The target is a type II toxin-antitoxin system VapC family toxin from Tetrasphaera.

Target sequence: MIVDTSALIAILLDESEGAKFSRLIEGDPAPKVSAGTYLETGIVFDARSGGLPGDLDTVLIDHGVSVVAMTAGHAALARAAYGWFGKGTGHPGRLNFGDCLSCALAIDASEPLLFTGEDFRHTDVRDARVEARPG

Starting binder sequence: MSASDYTPEERARFAARLQEQREALLALIARAKARGGLDPNERDIIRLLFEYFLRISAWFPDSGVDPSEVTARGEALLA

The two are predicted to dock like this:
Amino acid sequence: MIVDTSALIAILLDESEGAKFSRLIEGDPAPKVSAGTYLETGIVFDARSGGLPGDLDTVLIDHGVSVVAMTAGHAALARAAYGWFGKGTGHPGRLNFGDCLSCALAIDASEPLLFTGEDFRHTDVRDARVEARPG
Amino acid sequence: MSASDYTPEERARFAARLQEQREALLALIARAKARGGLDPNERDIIRLLFEYFLRISAWFPDSGVDPSEVTARGEALLA
């Protein structure tokens, strides 16, 4: 599965869905995060926590999540996805910069995306919360 | 979510954007073919833009935009 910023933040800050997301990631054979999503999550988290315990890198290592390099194709797809569903484009979609990178990796890998909130509701992205049920 | 969940005005904007993306992608494929080869970055760009166009076309099947020429030319280029 591909892991979005919103899911990583939920785990890092011990939000209500964090334990569920942790279990879903642990049940996946090869969980991945885009390098762009990793960077965005790190900036947001470091601004909040100042680099305190529960650091992003520790969560990724503990959950076996691989950071995947952003390719030229990922950048091109993310740009196209923003044009369709991007925040501020006048469409009902609400994807920001980082969301588009998560979408690009999910599409390239043909894998569902793990996220929280409403930002992806107007997209064709597969939802890991539904497809990857721990069963 | 499907395109049918949007207003007629929103659907018209989506259809116009899909038509623009169809034409842009056909032009990109033609330029790549005329060059006689693709470097790894160019191939990656075209492959993912092609895949995304097909996904959106499937998401919005009654758009009035025919994906068949993109499908045929994209498959031929990326084979």

All structures and effects described here are computed by comparing predicted complexes, and none has been measured.

## Variant 1: Ile45His

Ile45, in the binder's second helix, rests against the target's Ala72 and Ala76. With histidine in its place, predicted binding is reduced, and the starting design remains the running best. The variant cannot be placed reliably on the target. A polar ring probably suits these small nonpolar residues less well than isoleucine does.

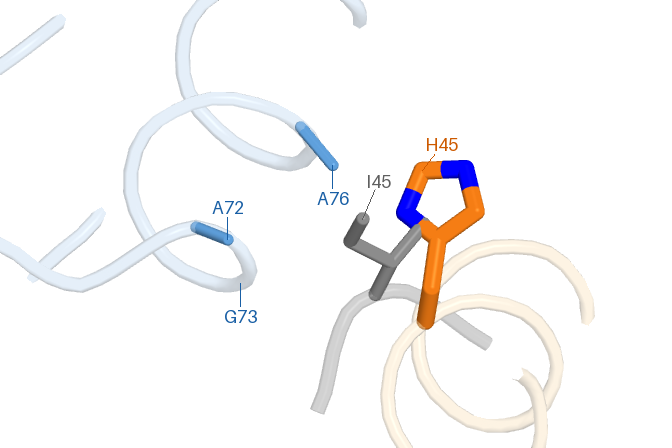
Ile45His beside target Ala72, Gly73 and Ala76, with the old side chain in gray, the new one in orange and the target's residues in blue. Throughout, dashed lines are the polar contacts of just the one model drawn; the text goes by what most predictions agree on, which may be fewer bonds.

## Variant 2: Arg47Lys

Binder Arg47, also in the second helix, forms a salt bridge with target Asp108. Computed binding goes down with lysine, and the mutation is dropped. The binding mode becomes uncertain although the positive charge remains, suggesting that arginine's reach or its flat guanidinium group matters.

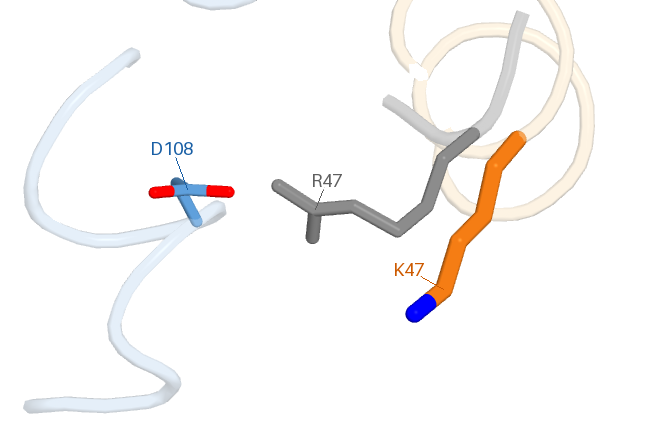
Arg47Lys shown with target Asp108.

## Variant 3: Tyr6Val

Tyr6, in the binder's opening loop, touches target Pro92 and His122 and hydrogen bonds to the side chain and backbone of His122. Valine leaves predicted binding essentially unchanged and is not adopted. It makes no consistent contact with the target, so the tyrosine's interactions appear dispensable in this design.

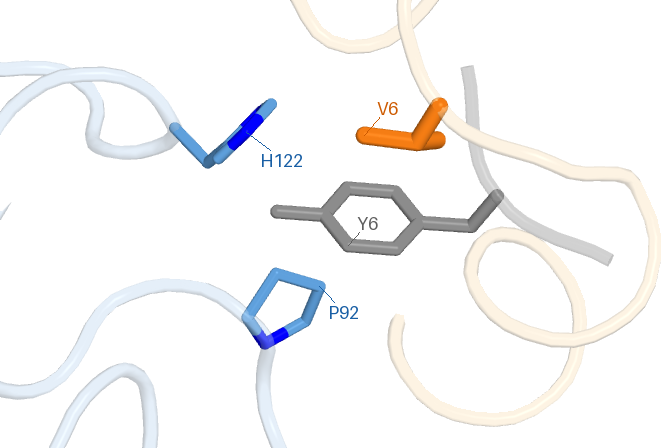
Tyr6Val near target Pro92 and His122.

## Variant 4: Tyr6Leu

Leucine now replaces the same tyrosine, which lies against target Pro92 and His122. The predicted effect is neutral, and the running best stands. Leu6 has no lasting hold on the target. Elsewhere, binder Met1 gains a backbone hydrogen bond with target Thr123 and binder Tyr52 reaches target Trp84, which may offset the loss.

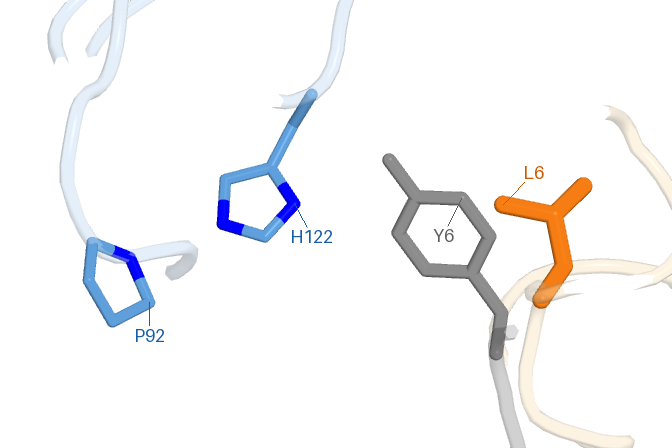
Tyr6Leu near target Pro92 and His122.

## Variant 5: Leu48Asn

Leu48, in the binder's second helix, nestles among target Gly73, His74, Leu77 and Asp108. The predicted effect of asparagine is negative, so leucine stays. No dependable complex emerges, probably because a small polar amide cannot replace the nonpolar surface that leucine buries here.

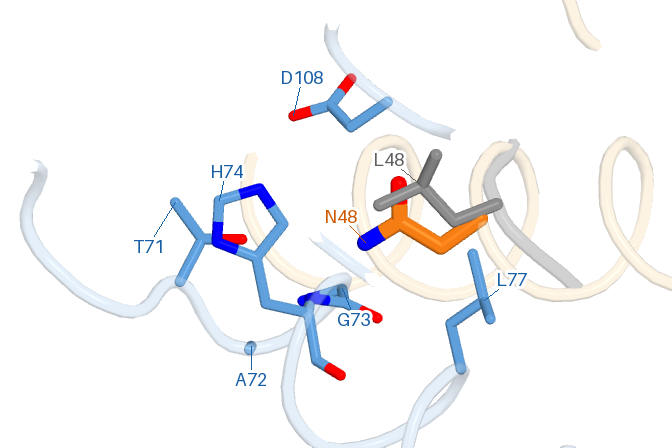
Leu48Asn, laid onto the earlier design's pose, with target Thr71, Ala72, Gly73, His74, Leu77 and Asp108.

## Variant 6: Ile45Phe

This mutation puts phenylalanine where binder Ile45 meets target Ala72 and Ala76. Predicted binding is reduced, and the mutation is discarded. As with histidine, the binder's placement is uncertain. Nonpolar character alone seems insufficient, and a ring may be too bulky this close to the target helix.

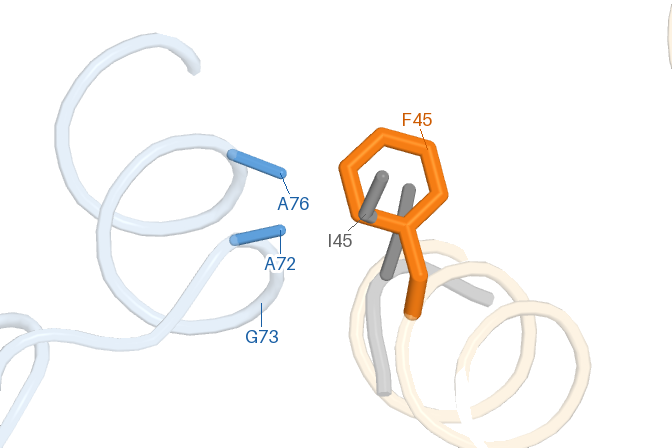
Ile45Phe beside target Ala72, Gly73 and Ala76.

## Variant 7: Trp59Arg

Trp59, at the end of the binder's second helix, only grazes target Trp84, His122 and Asp124. Computed binding goes up with arginine, and this variant becomes the running best. Arg59 settles against Asp124. A flexible, positive side chain plausibly suits this acidic neighbor better than a loosely engaged indole, although no salt bridge is seen.

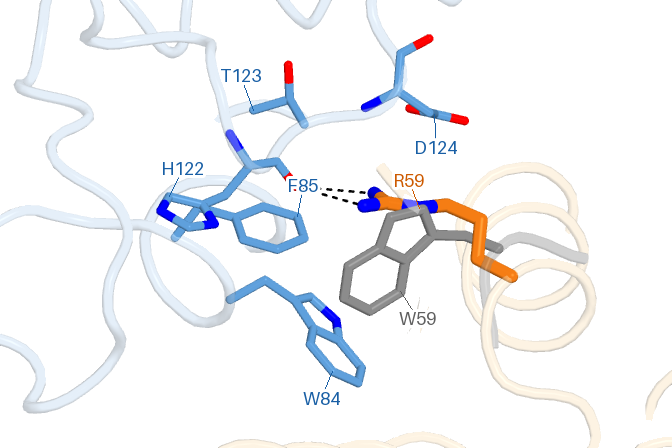
Trp59Arg with target Trp84, Phe85, His122, Thr123 and Asp124.

## Variant 8: Arg47Asn

Asparagine replaces binder Arg47, the salt bridge partner of target Asp108. Relative to the new running best, the predicted effect is negative, and arginine is retained. The variant finds no well-defined position on the target. Together with the lysine result, this suggests that Asp108 needs arginine's combination of charge, length and shape.

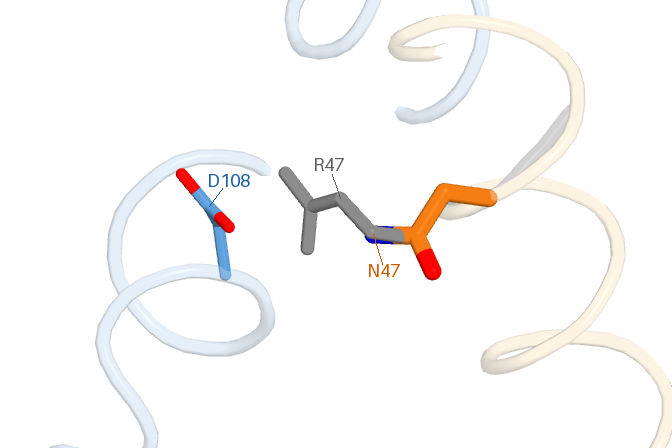
Arg47Asn shown with target Asp108.

## Variant 9: Tyr6Met

In the running best, binder Tyr6 touches only target Pro92. Changing it to methionine reduces predicted binding, so the mutation is not kept. The modelled complex becomes unreliable. The contacts do not explain why methionine fares worse than valine or leucine, though those were tested before Trp59Arg.

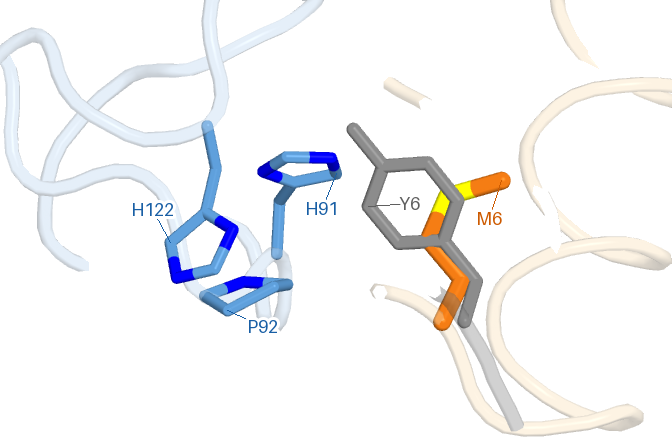
Tyr6Met near target His91, Pro92 and His122.

## Variant 10: Ile45Arg

Arginine is substituted for binder Ile45, which covers target Ala72 and Ala76. Computed binding goes down sharply, and the mutation is rejected. Again the binder has no trustworthy placement. All three replacements are larger than isoleucine, and arginine also brings a charge to a nonpolar patch, which may explain the heavier penalty.

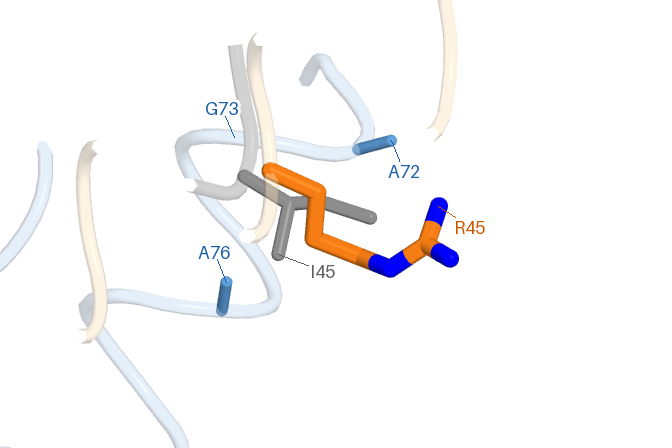
Ile45Arg beside target Ala72, Gly73 and Ala76.

## Variant 11: Leu18Gln

Leu18, in the binder's first helix, leans on target Trp84. Predicted binding is about the same with glutamine, and the running best keeps leucine. Gln18 still touches Trp84, and binder Phe60 now does too. The position seems to tolerate a polar side chain that can lie along the ring.

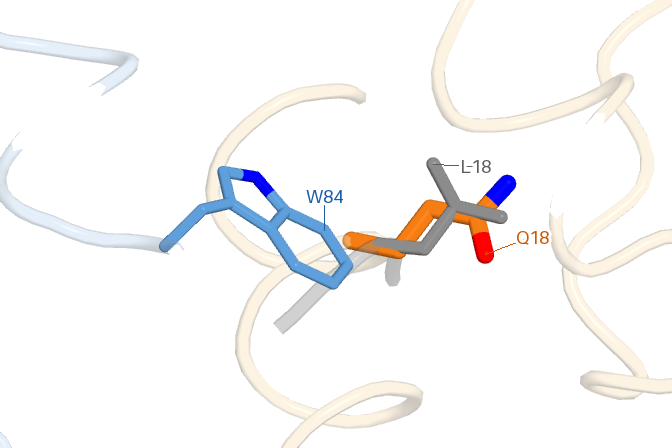
Leu18Gln shown with target Trp84.

## Variant 12: Arg17Lys

Arg17, in the binder's first helix, lies across target Gly83 and Trp84. Lysine improves predicted binding and joins Trp59Arg in the running best. Lys17 touches the same residues, so the contacts do not account for the gain. Its slimmer tip may simply fit more easily.

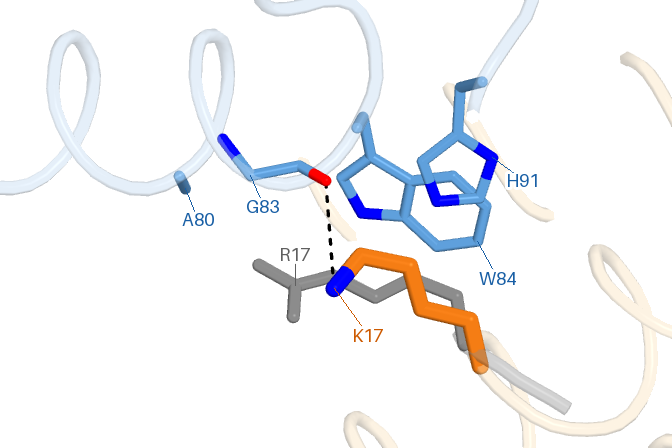
Arg17Lys with target Ala80, Gly83, Trp84 and His91.

## Variant 13: Ile56Gln

Binder Ile56, in the second helix, sits against target Trp84 and Phe85. The predicted effect of glutamine is strongly positive, and the mutation is carried forward. Gln56 gives up Phe85 but keeps Trp84 and hydrogen bonds to target Asp124. Its amide probably suits this border between aromatic and acidic residues.

The binder's first helix may also contribute. Glu10 gains contact with target Pro92, Arg13 hydrogen bonds to the backbone of target Thr89, and Gln21 hydrogen bonds to Trp84, while Phe14 loses touch with target His91.

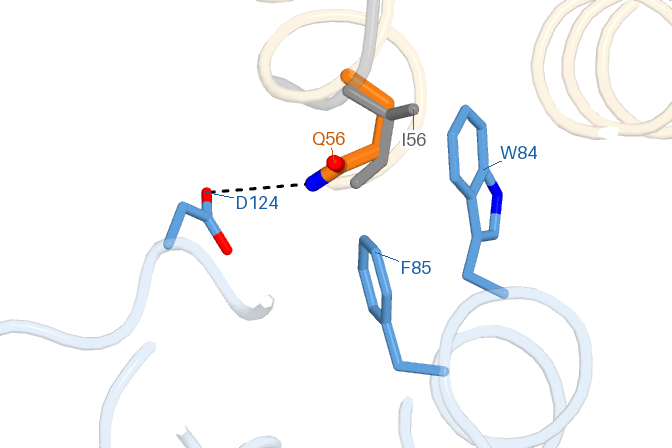
Ile56Gln with target Trp84, Phe85 and Asp124.

## Variant 14: Phe14Pro

Phe14, within the binder's first helix, contacts target Trp84 and Phe85 in the running best. With proline, predicted binding is greatly reduced, so phenylalanine stays. Pro14 reaches only Trp84, although binder Arg59 picks up Phe85. Binder Tyr6 and Glu10 both lose target Pro92, and Tyr6 loses its hydrogen bond to target His122. Proline probably distorts the helix as well as removing an aromatic contact.

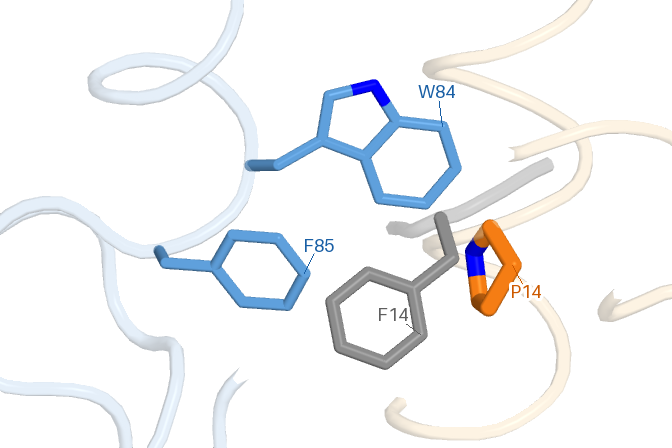
Phe14Pro with target Trp84 and Phe85.

## Variant 15: Tyr6Gln

Binder Tyr6 at this stage touches target Pro92 and hydrogen bonds to His122. Glutamine lowers computed binding and is set aside. Gln6 does not engage the target consistently. Neither did valine or leucine, which were neutral in the starting design, so lost contacts alone do not explain the decline.

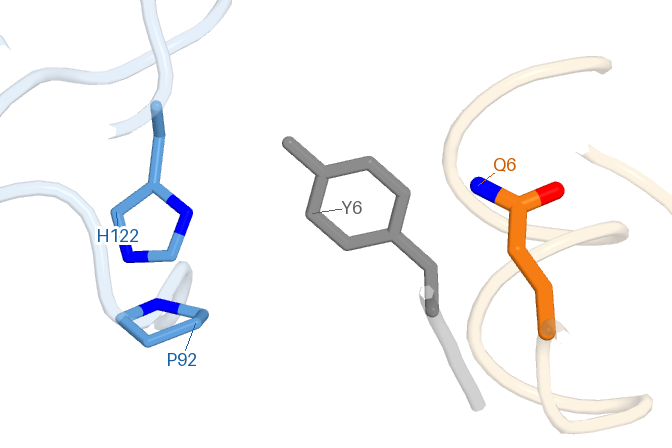
Tyr6Gln near target Pro92 and His122.

## Variant 16: Lys17Ser

Serine replaces binder Lys17, which spans target Gly83 and Trp84. The predicted effect is negative, and lysine is retained. Ser17 still touches Trp84 and hydrogen bonds to target His91, but loses Gly83. Binder Arg13 also shifts a hydrogen bond from the backbone of target Thr89 to that of Gly90. Serine is probably too short to cover the surface that both lysine and arginine reach.

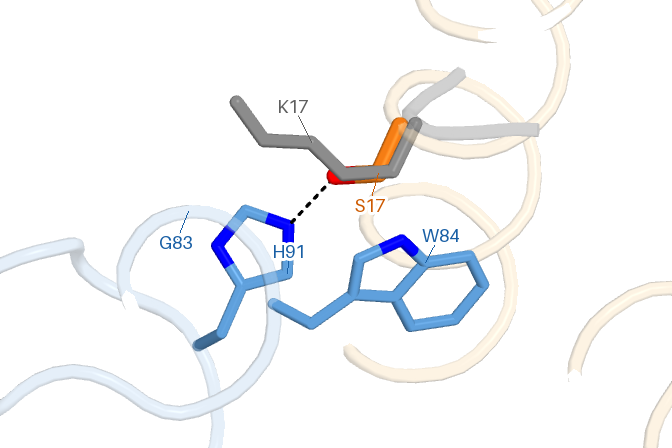
Lys17Ser with target Gly83, Trp84 and His91.

## Variant 17: Tyr52Glu

Tyr52, in the binder's second helix, is surrounded by target Leu77, Ala80, Ala81, Trp84 and Ile107. Computed binding falls steeply with glutamate, and the mutation is dropped. No reliable complex is predicted. The likely cause is the exchange of a large ring for a negative charge in a hydrophobic site.

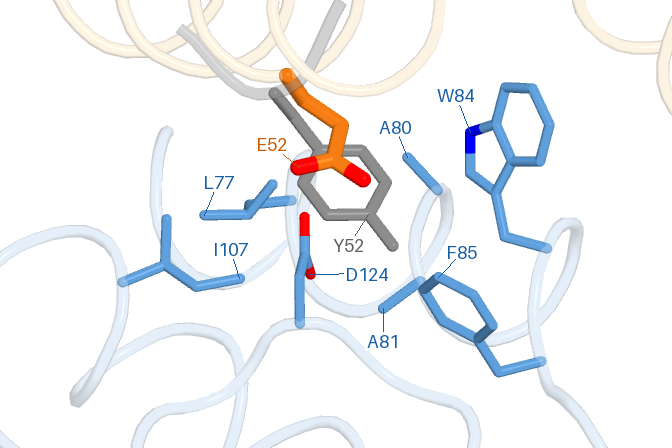
Tyr52Glu with target Leu77, Ala80, Ala81, Trp84, Phe85, Ile107 and Asp124.

## What the predictions favor

The best design overall is variant 13, which carries Arg17Lys, Ile56Gln and Trp59Arg. Its predicted binding is greatly improved over the starting design, and its interface is modelled with confidence.

Final binder sequence: MSASDYTPEERARFAAKLQEQREALLALIARAKARGGLDPNERDIIRLLFEYFLRQSARFPDSGVDPSEVTARGEALLA

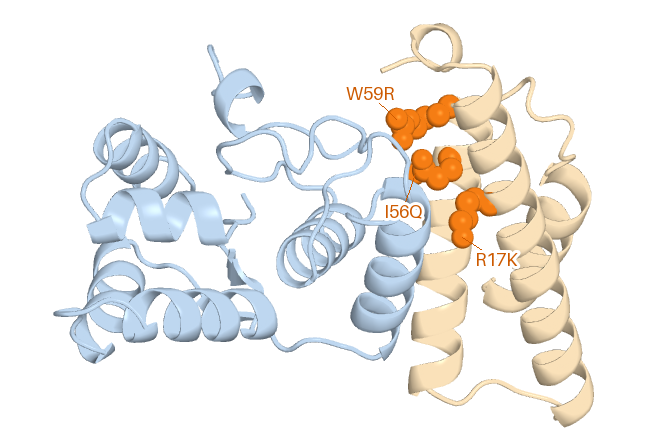
The final complex, with the target in pale blue, the binder in pale orange and the side chains that differ from the start as orange spheres.

The predictions favor a close, largely nonpolar fit between the binder's second helix and the target surface from Ala72 to Trp84. This means compact Ile45 over the alanines, hydrophobic Leu48 beside Leu77, and aromatic Tyr52 between Trp84 and Ile107. The target's nearby acidic residues favor polar partners: binder Arg47 for Asp108, and binder Gln56 and Arg59 for Asp124, which the untested Arg55 also engages.

In the binder's first helix, the predictions favor Phe14 against target Trp84 and Phe85, and a long, slim Lys17 across target Gly83 and Trp84. Binder position 18 accepts leucine or glutamine. Position 6 is less clear, but nothing tried there improves on tyrosine.

The changes to avoid, according to the predictions, are bulkier side chains at binder position 45, polar or charged replacements like those tried at 48 and 52, shortening Arg47 or Lys17, and proline within the first helix.